A phenylalanine flanked by leucines marks a helical, largely hydrophobic patch on the target, an ATP-dependent DNA helicase (or possibly one domain of it) from the bacterial candidate phyla. The structures here are computed, not measured, so every effect on binding is a prediction.

Target sequence: MKESEKIEFKKSPGEWKEIVETVCAFANTEGGKSYIGVSNSGKILGTNIGKSTIEDLTNKIVNNTEPKVYPKISTEKIENKDVIVIDVAKSVTNLFLPLEDHLIPLLQKHSSGLNT

Starting binder sequence: SNAERAELRREFREVIRMIRAIIAEVTKQLRAVEQDNSPNVPKAVKRAHIKDLRYHLRRANRLLALAQRALRSV

In silico complex, binder last:
Amino acid sequence: MKESEKIEFKKSPGEWKEIVETVCAFANTEGGKSYIGVSNSGKILGTNIGKSTIEDLTNKIVNNTEPKVYPKISTEKIENKDVIVIDVAKSVTNLFLPLEDHLIPLLQKHSSGLNT
Amino acid sequence: SNAERAELRREFREVIRMIRAIIAEVTKQLRAVEQDNSPNVPKAVKRAHIKDLRYHLRRANRLLALAQRALRSV
């Protein structure tokens, strides 16, 4: 597998601080996926997935992001090994910024009586 | 002028289109979260996510109403 602007590799869920940083970067751009159980070179290593692994990772991401990022975390088998997939959508909060930049000046033009 | 009003109407229509796109995206995400019954998602996290999406949806609907009122008065 190969890394890109939308794909990031981590060896284990123990790298959670780096995972949080990547998740924030994805949310602030176009979204993306982080694969846990893959080496920096793209070799499929796999990872152990316990009963609480996905829940703990979800809590770490949500509790350490502002605005909160709510990832979709699933598992996949790749080369018969368990890999965790963290799917991050583009931030909803950031959708409003370009809108407000357009709307505020437009309301000011309207209230100035340019069209009355 | 009539030309200035026509341009202002076009600009409000563009803003309304942007707001409707936001509503569509937030609605899509809300439906996906509501239908996700995975046991791996902590229930408190699911509830917080739905609450945040509903807040953004209410905000977008308020902005839509504002922009539509402004367009009608041009």

The binder is a 74-residue minibinder with two helices joined by a loop. Both helices meet that phenylalanine, the target's Phe96, and continue toward its His110, while the loop rests near its Glu55 and Thr58. Each variant is built on the current lead, initially the starting design, and compared with it.

R5A with A70D is predicted to be neutral. Binder position 5, in the first helix, loses its contact with the target's Asn115. In the second helix, Asp70 still touches the target's His110 but lacks the backbone hydrogen bond that alanine makes. Neither substitution is kept.

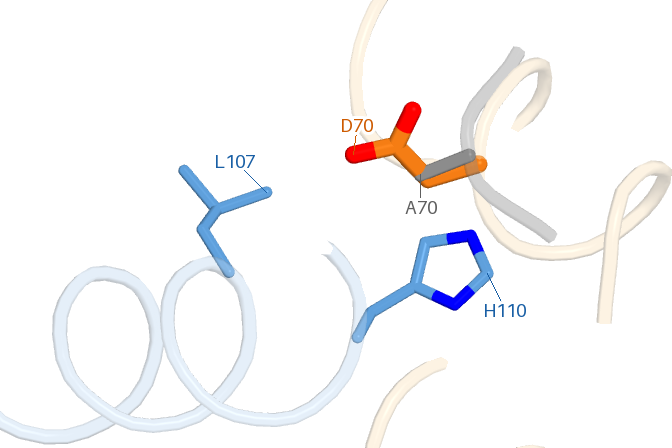
A70D beside target Leu107 and His110, with the old side chain gray, the new one orange and the target's residues blue. Each close-up shows one of several predicted models, with close polar atoms joined by dashes; a bond that most other predictions lack is treated as absent in the text.

R5L alone leaves predicted affinity about the same. Leucine also lets go of the target's Asn115, which suggests that this peripheral contact contributes little.

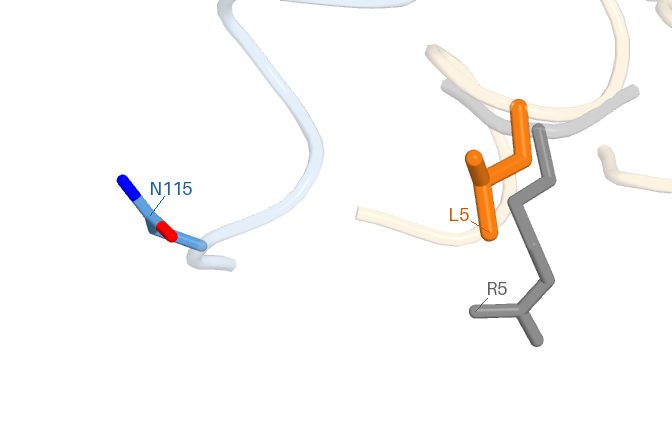
R5L near target Asn115.

L8V with L63F is predicted to bind about as well as the current lead. The shorter Val8 no longer reaches the target's Lys109 and His110, while the binder's Phe63 extends beyond target Phe96 to Leu99 and Leu103. The loss and gain may cancel, or both may be minor.

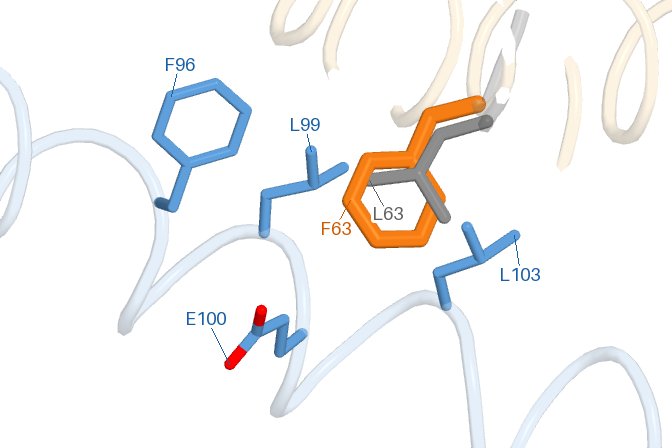
L63F among target Phe96, Leu99, Glu100 and Leu103.

E25F with Q29M is predicted to bind far worse. In the current lead's first helix, Glu25 lies against the target's Leu95, and Gln29 grazes its Ala89, Lys90 and Val92. The variant cannot be placed reliably on the target, so there are no new contacts to interpret. This edge may prefer polar side chains, but neither substitution can be singled out.

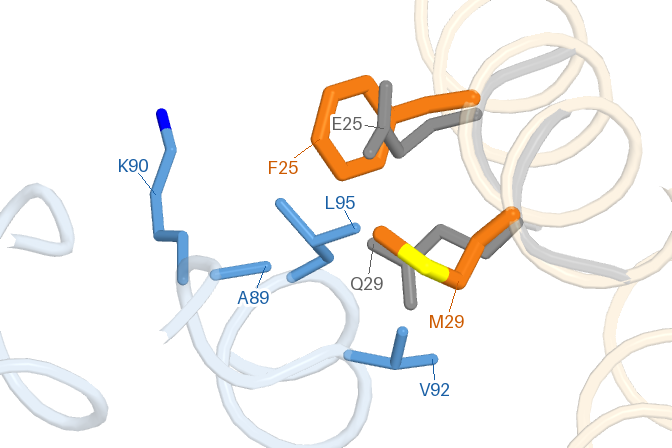
E25F and Q29M laid onto the earlier design's pose, near target Ala89, Lys90, Val92 and Leu95.

E11D with P42A brings no appreciable change in predicted affinity. The binder's Asp11 keeps contact with target Leu106 but loses the salt bridge to Lys109. In the loop, Ala42 only brushes the target's Glu55, whereas proline rests on both Glu55 and Thr58. New contacts from binder Leu8 and Gln29 may compensate.

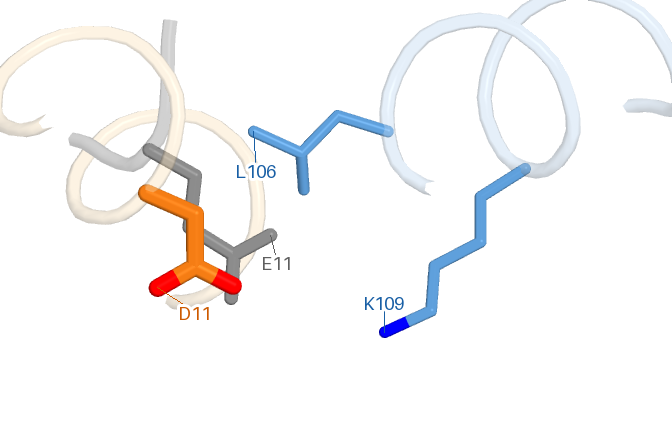
E11D beside target Leu106 and Lys109.

E11K is predicted to be neutral too. Lysine still lies against the target's Leu106 but cannot pair with its Lys109. The salt bridge therefore seems dispensable, as exposed ion pairs often are because water competes for both charges.

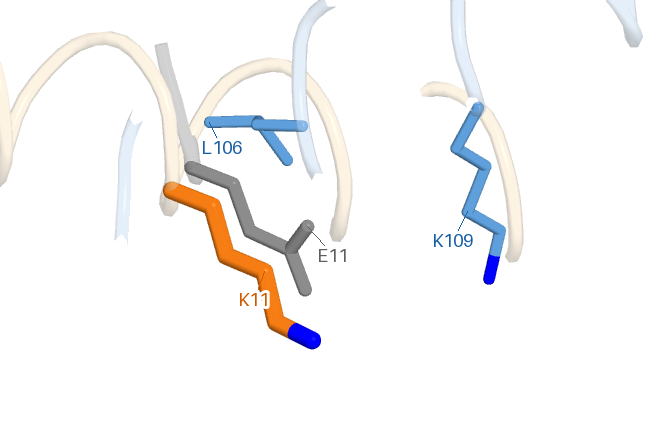
E11K beside target Leu106 and Lys109.

With E4Y and S73Q, predicted affinity holds steady. The binder's Glu4 hardly meets the target, whereas Tyr4 forms a hydrogen bond to the backbone of target Lys109. Near the binder's other end, Gln73 loses serine's hydrogen bond to target His110.

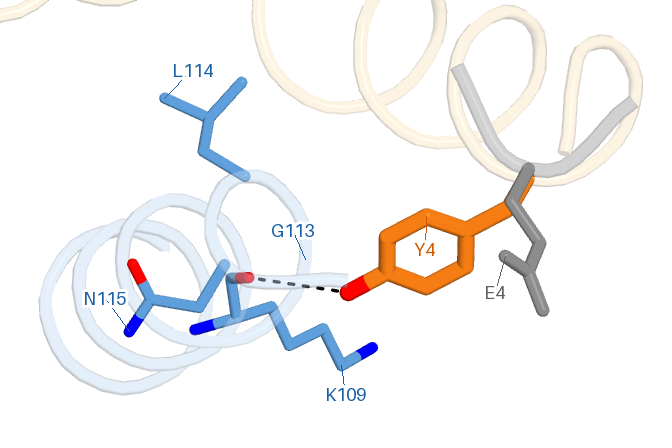
E4Y near target Lys109, Gly113, Leu114 and Asn115.

S73Q by itself is also predicted to be neutral. Here glutamine does preserve the hydrogen bond to the target's His110. The outcome is similar with or without that bond, so it probably matters little.

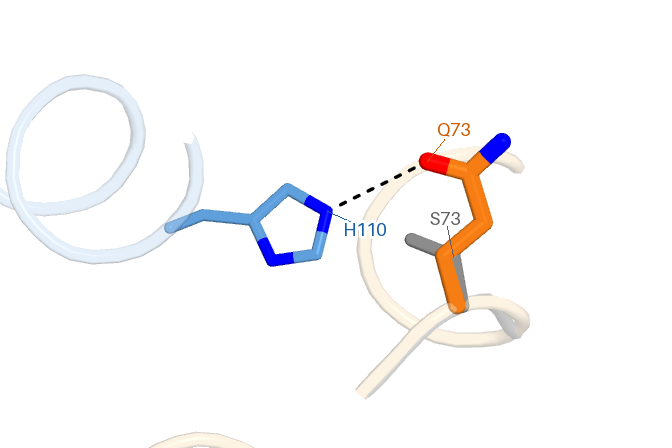
S73Q beside target His110.

N40H with A60P is predicted to bind worse. The loop's His40 touches target Ile54 just as asparagine does, and Pro60 still meets target Phe96, but the binder's His56 and Leu63 both lose that ring. Proline lacks the amide hydrogen that a helix needs, so distortion of the second helix is plausible, although the pair does not isolate it. The starting design remains the current lead.

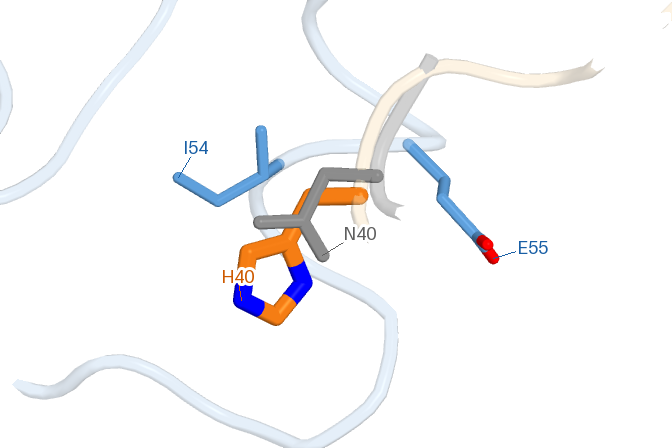
N40H near target Ile54 and Glu55.

F12W with A70H is predicted to bind better. The binder's Trp12 retains phenylalanine's contacts with target Leu106, Leu107 and His110, reaches Leu103 as well, and forms a hydrogen bond to His110. The binder's His70 gives up alanine's backbone hydrogen bond but lies against target Leu107 and His110. Larger rings with polar nitrogens seem to suit this mix of leucines and histidine, though the credit belongs to the pair. Both substitutions enter the current lead.

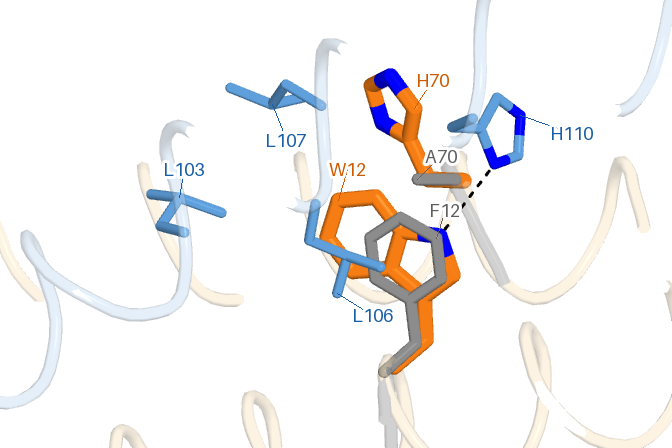
F12W and A70H against target Leu103, Leu106, Leu107 and His110.

A48S leaves predicted binding essentially unchanged. Serine, in the second helix, keeps alanine's contact with the target's Tyr70 and adds hydrogen bonding to it. The new bonding may merely replace bonds to water, and the substitution is not kept.

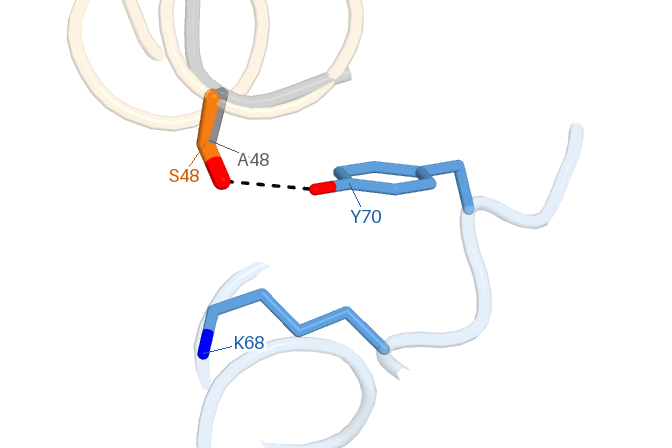
A48S near target Lys68 and Tyr70.

With P42I, predicted affinity rises. Isoleucine stays on the target's Glu55 and Thr58 but drops proline's contact with Asn59. Elsewhere, binder Glu25, Val26 and Gln29 gain contacts with target Lys90, Val92 and Ala89, respectively, while binder Asp52 loses its hydrogen bond to target Tyr70. The local contacts do not explain the gain; a branched side chain in a less constrained loop may let the binder settle differently. P42I joins the current lead.

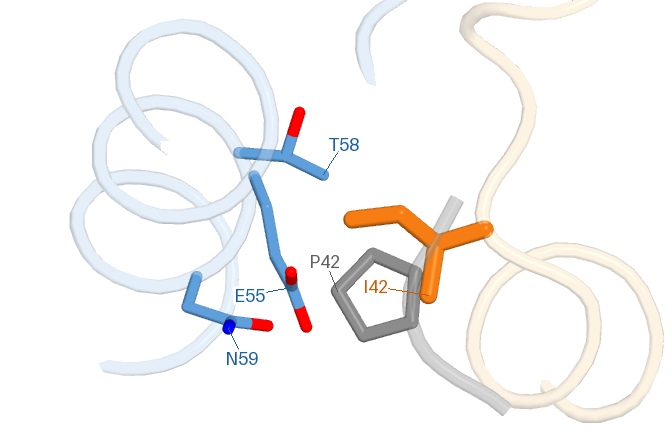
P42I beside target Glu55, Thr58 and Asn59.

R59I is predicted to be neutral. Like arginine, isoleucine lies against the target's Phe96 from the second helix, but the salt bridge to target Glu100 disappears. Covering the ring may matter more here than carrying a charge.

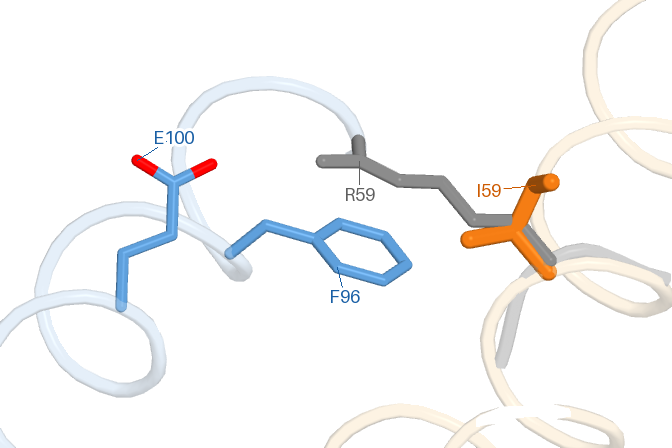
R59I beside target Phe96 and Glu100.

R17E makes no real difference to predicted affinity. Neither side chain at this first-helix position holds a lasting contact with the target, which probably explains why the charge reversal is tolerated.

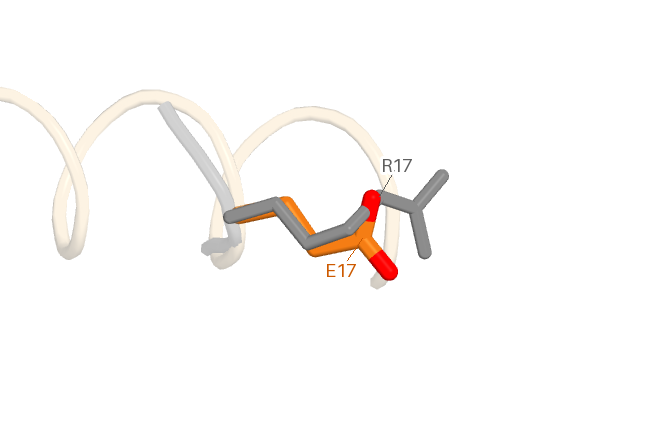
R17E, with no target residue close enough to be drawn.

I22F is predicted to be strongly deleterious. The binder's Ile22 nestles among target Leu95, Phe96 and Leu99; phenylalanine loses Leu99 and meets Val92 instead. Binder His56 also parts from target Thr93, and binder Glu25 from target Lys90. The rigid ring probably fits this central spot poorly and displaces its neighbors, even though it is hydrophobic.

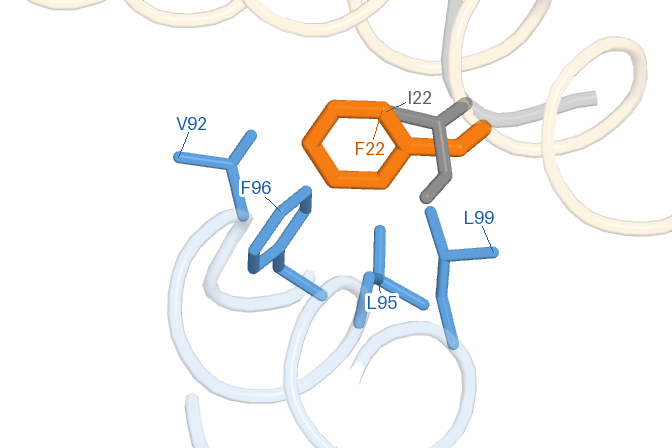
I22F among target Val92, Leu95, Phe96 and Leu99.

With A60E, predicted affinity falls sharply. Glutamate still touches the target's Phe96, but it brings bulk and a charge to a nonpolar spot that a methyl group occupies in the current lead. Binder His56 loses its hydrogen bond to target Thr93, and binder Glu25 and Gln29 lose target Lys90 and Ala89. Together with the proline variant, this suggests that position 60 needs a small, helix-friendly residue.

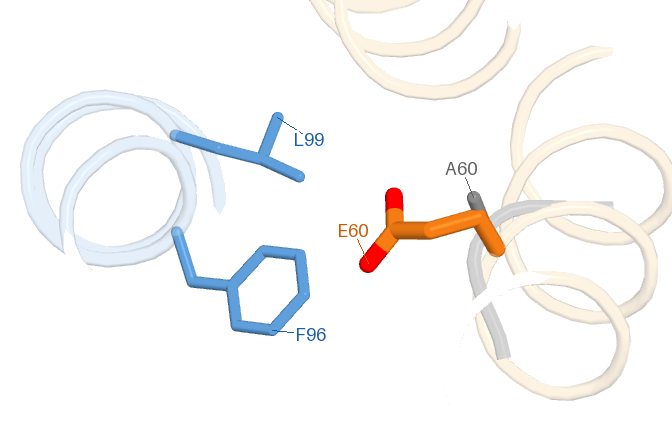
A60E beside target Phe96 and Leu99.

N2E with E11K is predicted to bind much like the current lead. Binder position 2 stays clear of the target either way. The binder's Lys11 keeps contact with target Leu106 but now puts a positive charge near Lys109 in place of the salt bridge. Again, charge at position 11 appears unimportant.

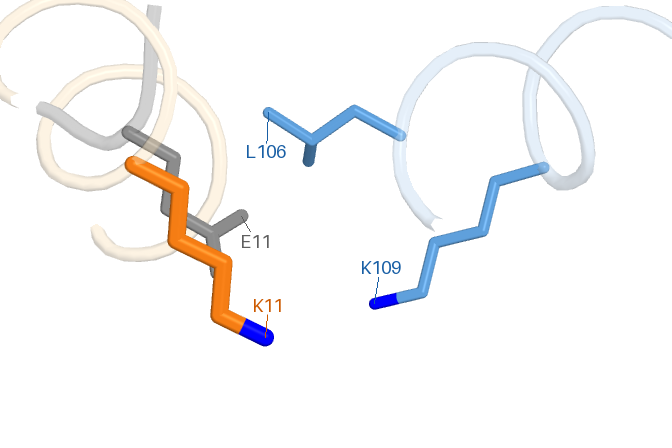
E11K near target Leu106 and Lys109.

W12M with H70Y is predicted to be deleterious. The binder's Met12 sustains none of tryptophan's contacts with target Leu103, Leu106, Leu107 and His110, whereas binder Tyr70 retains histidine's contacts with Leu107 and His110. Losing the broad ring at position 12 is the likelier cause, though the two substitutions are not tested separately. Neither is kept.

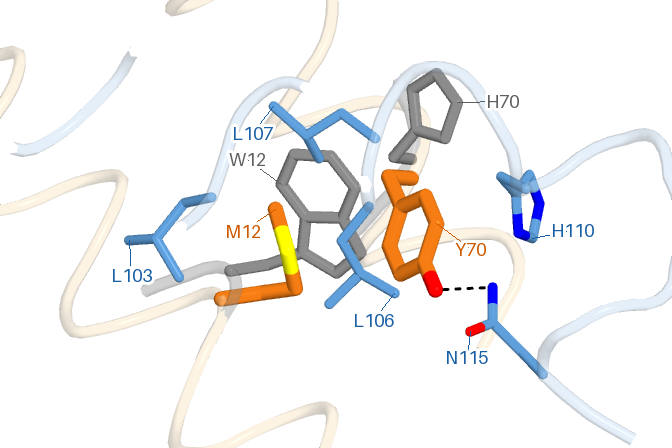
W12M and H70Y near target Leu103, Leu106, Leu107, His110 and Asn115.

The best design overall carries F12W, P42I and A70H. It is predicted to bind far better than the starting design, and its interface is modeled with confidence.

Final binder sequence: SNAERAELRREWREVIRMIRAIIAEVTKQLRAVEQDNSPNVIKAVKRAHIKDLRYHLRRANRLLALAQRHLRSV

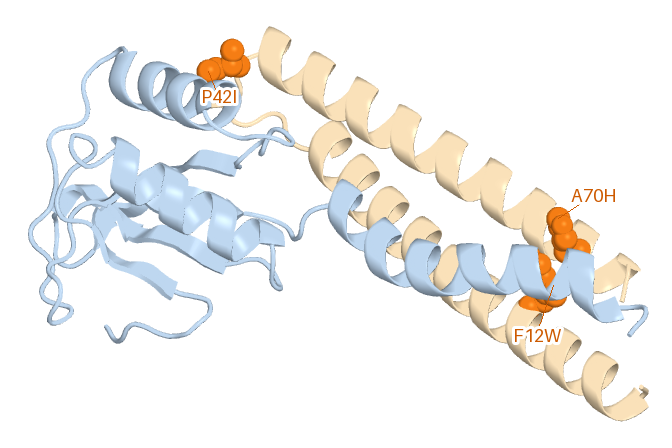
The final complex, with the target pale blue, the binder pale orange and the side chains that differ from the start as orange spheres.

For this target, the predictions favor a close hydrophobic fit around its Leu95, Phe96 and Leu99, with a branched aliphatic residue at binder position 22 and alanine at 60. Binder Met18, Ile19, His56 and Leu63 complete that core in the model. The target's Leu103, Leu106, Leu107 and His110 appear to want broad rings, supplied by binder Trp12 together with His70, and isoleucine is favored at loop position 42, against target Glu55 and Thr58.

The predictions argue against phenylalanine at binder position 22, glutamate and probably proline at 60, methionine at 12 paired with tyrosine at 70, and making the polar positions 25 and 29 hydrophobic together. Salt bridges from positions 11 and 59 and extra hydrogen bonds at the rim change predicted affinity little, so the fit of side chains against the target's nonpolar surface deserves attention first.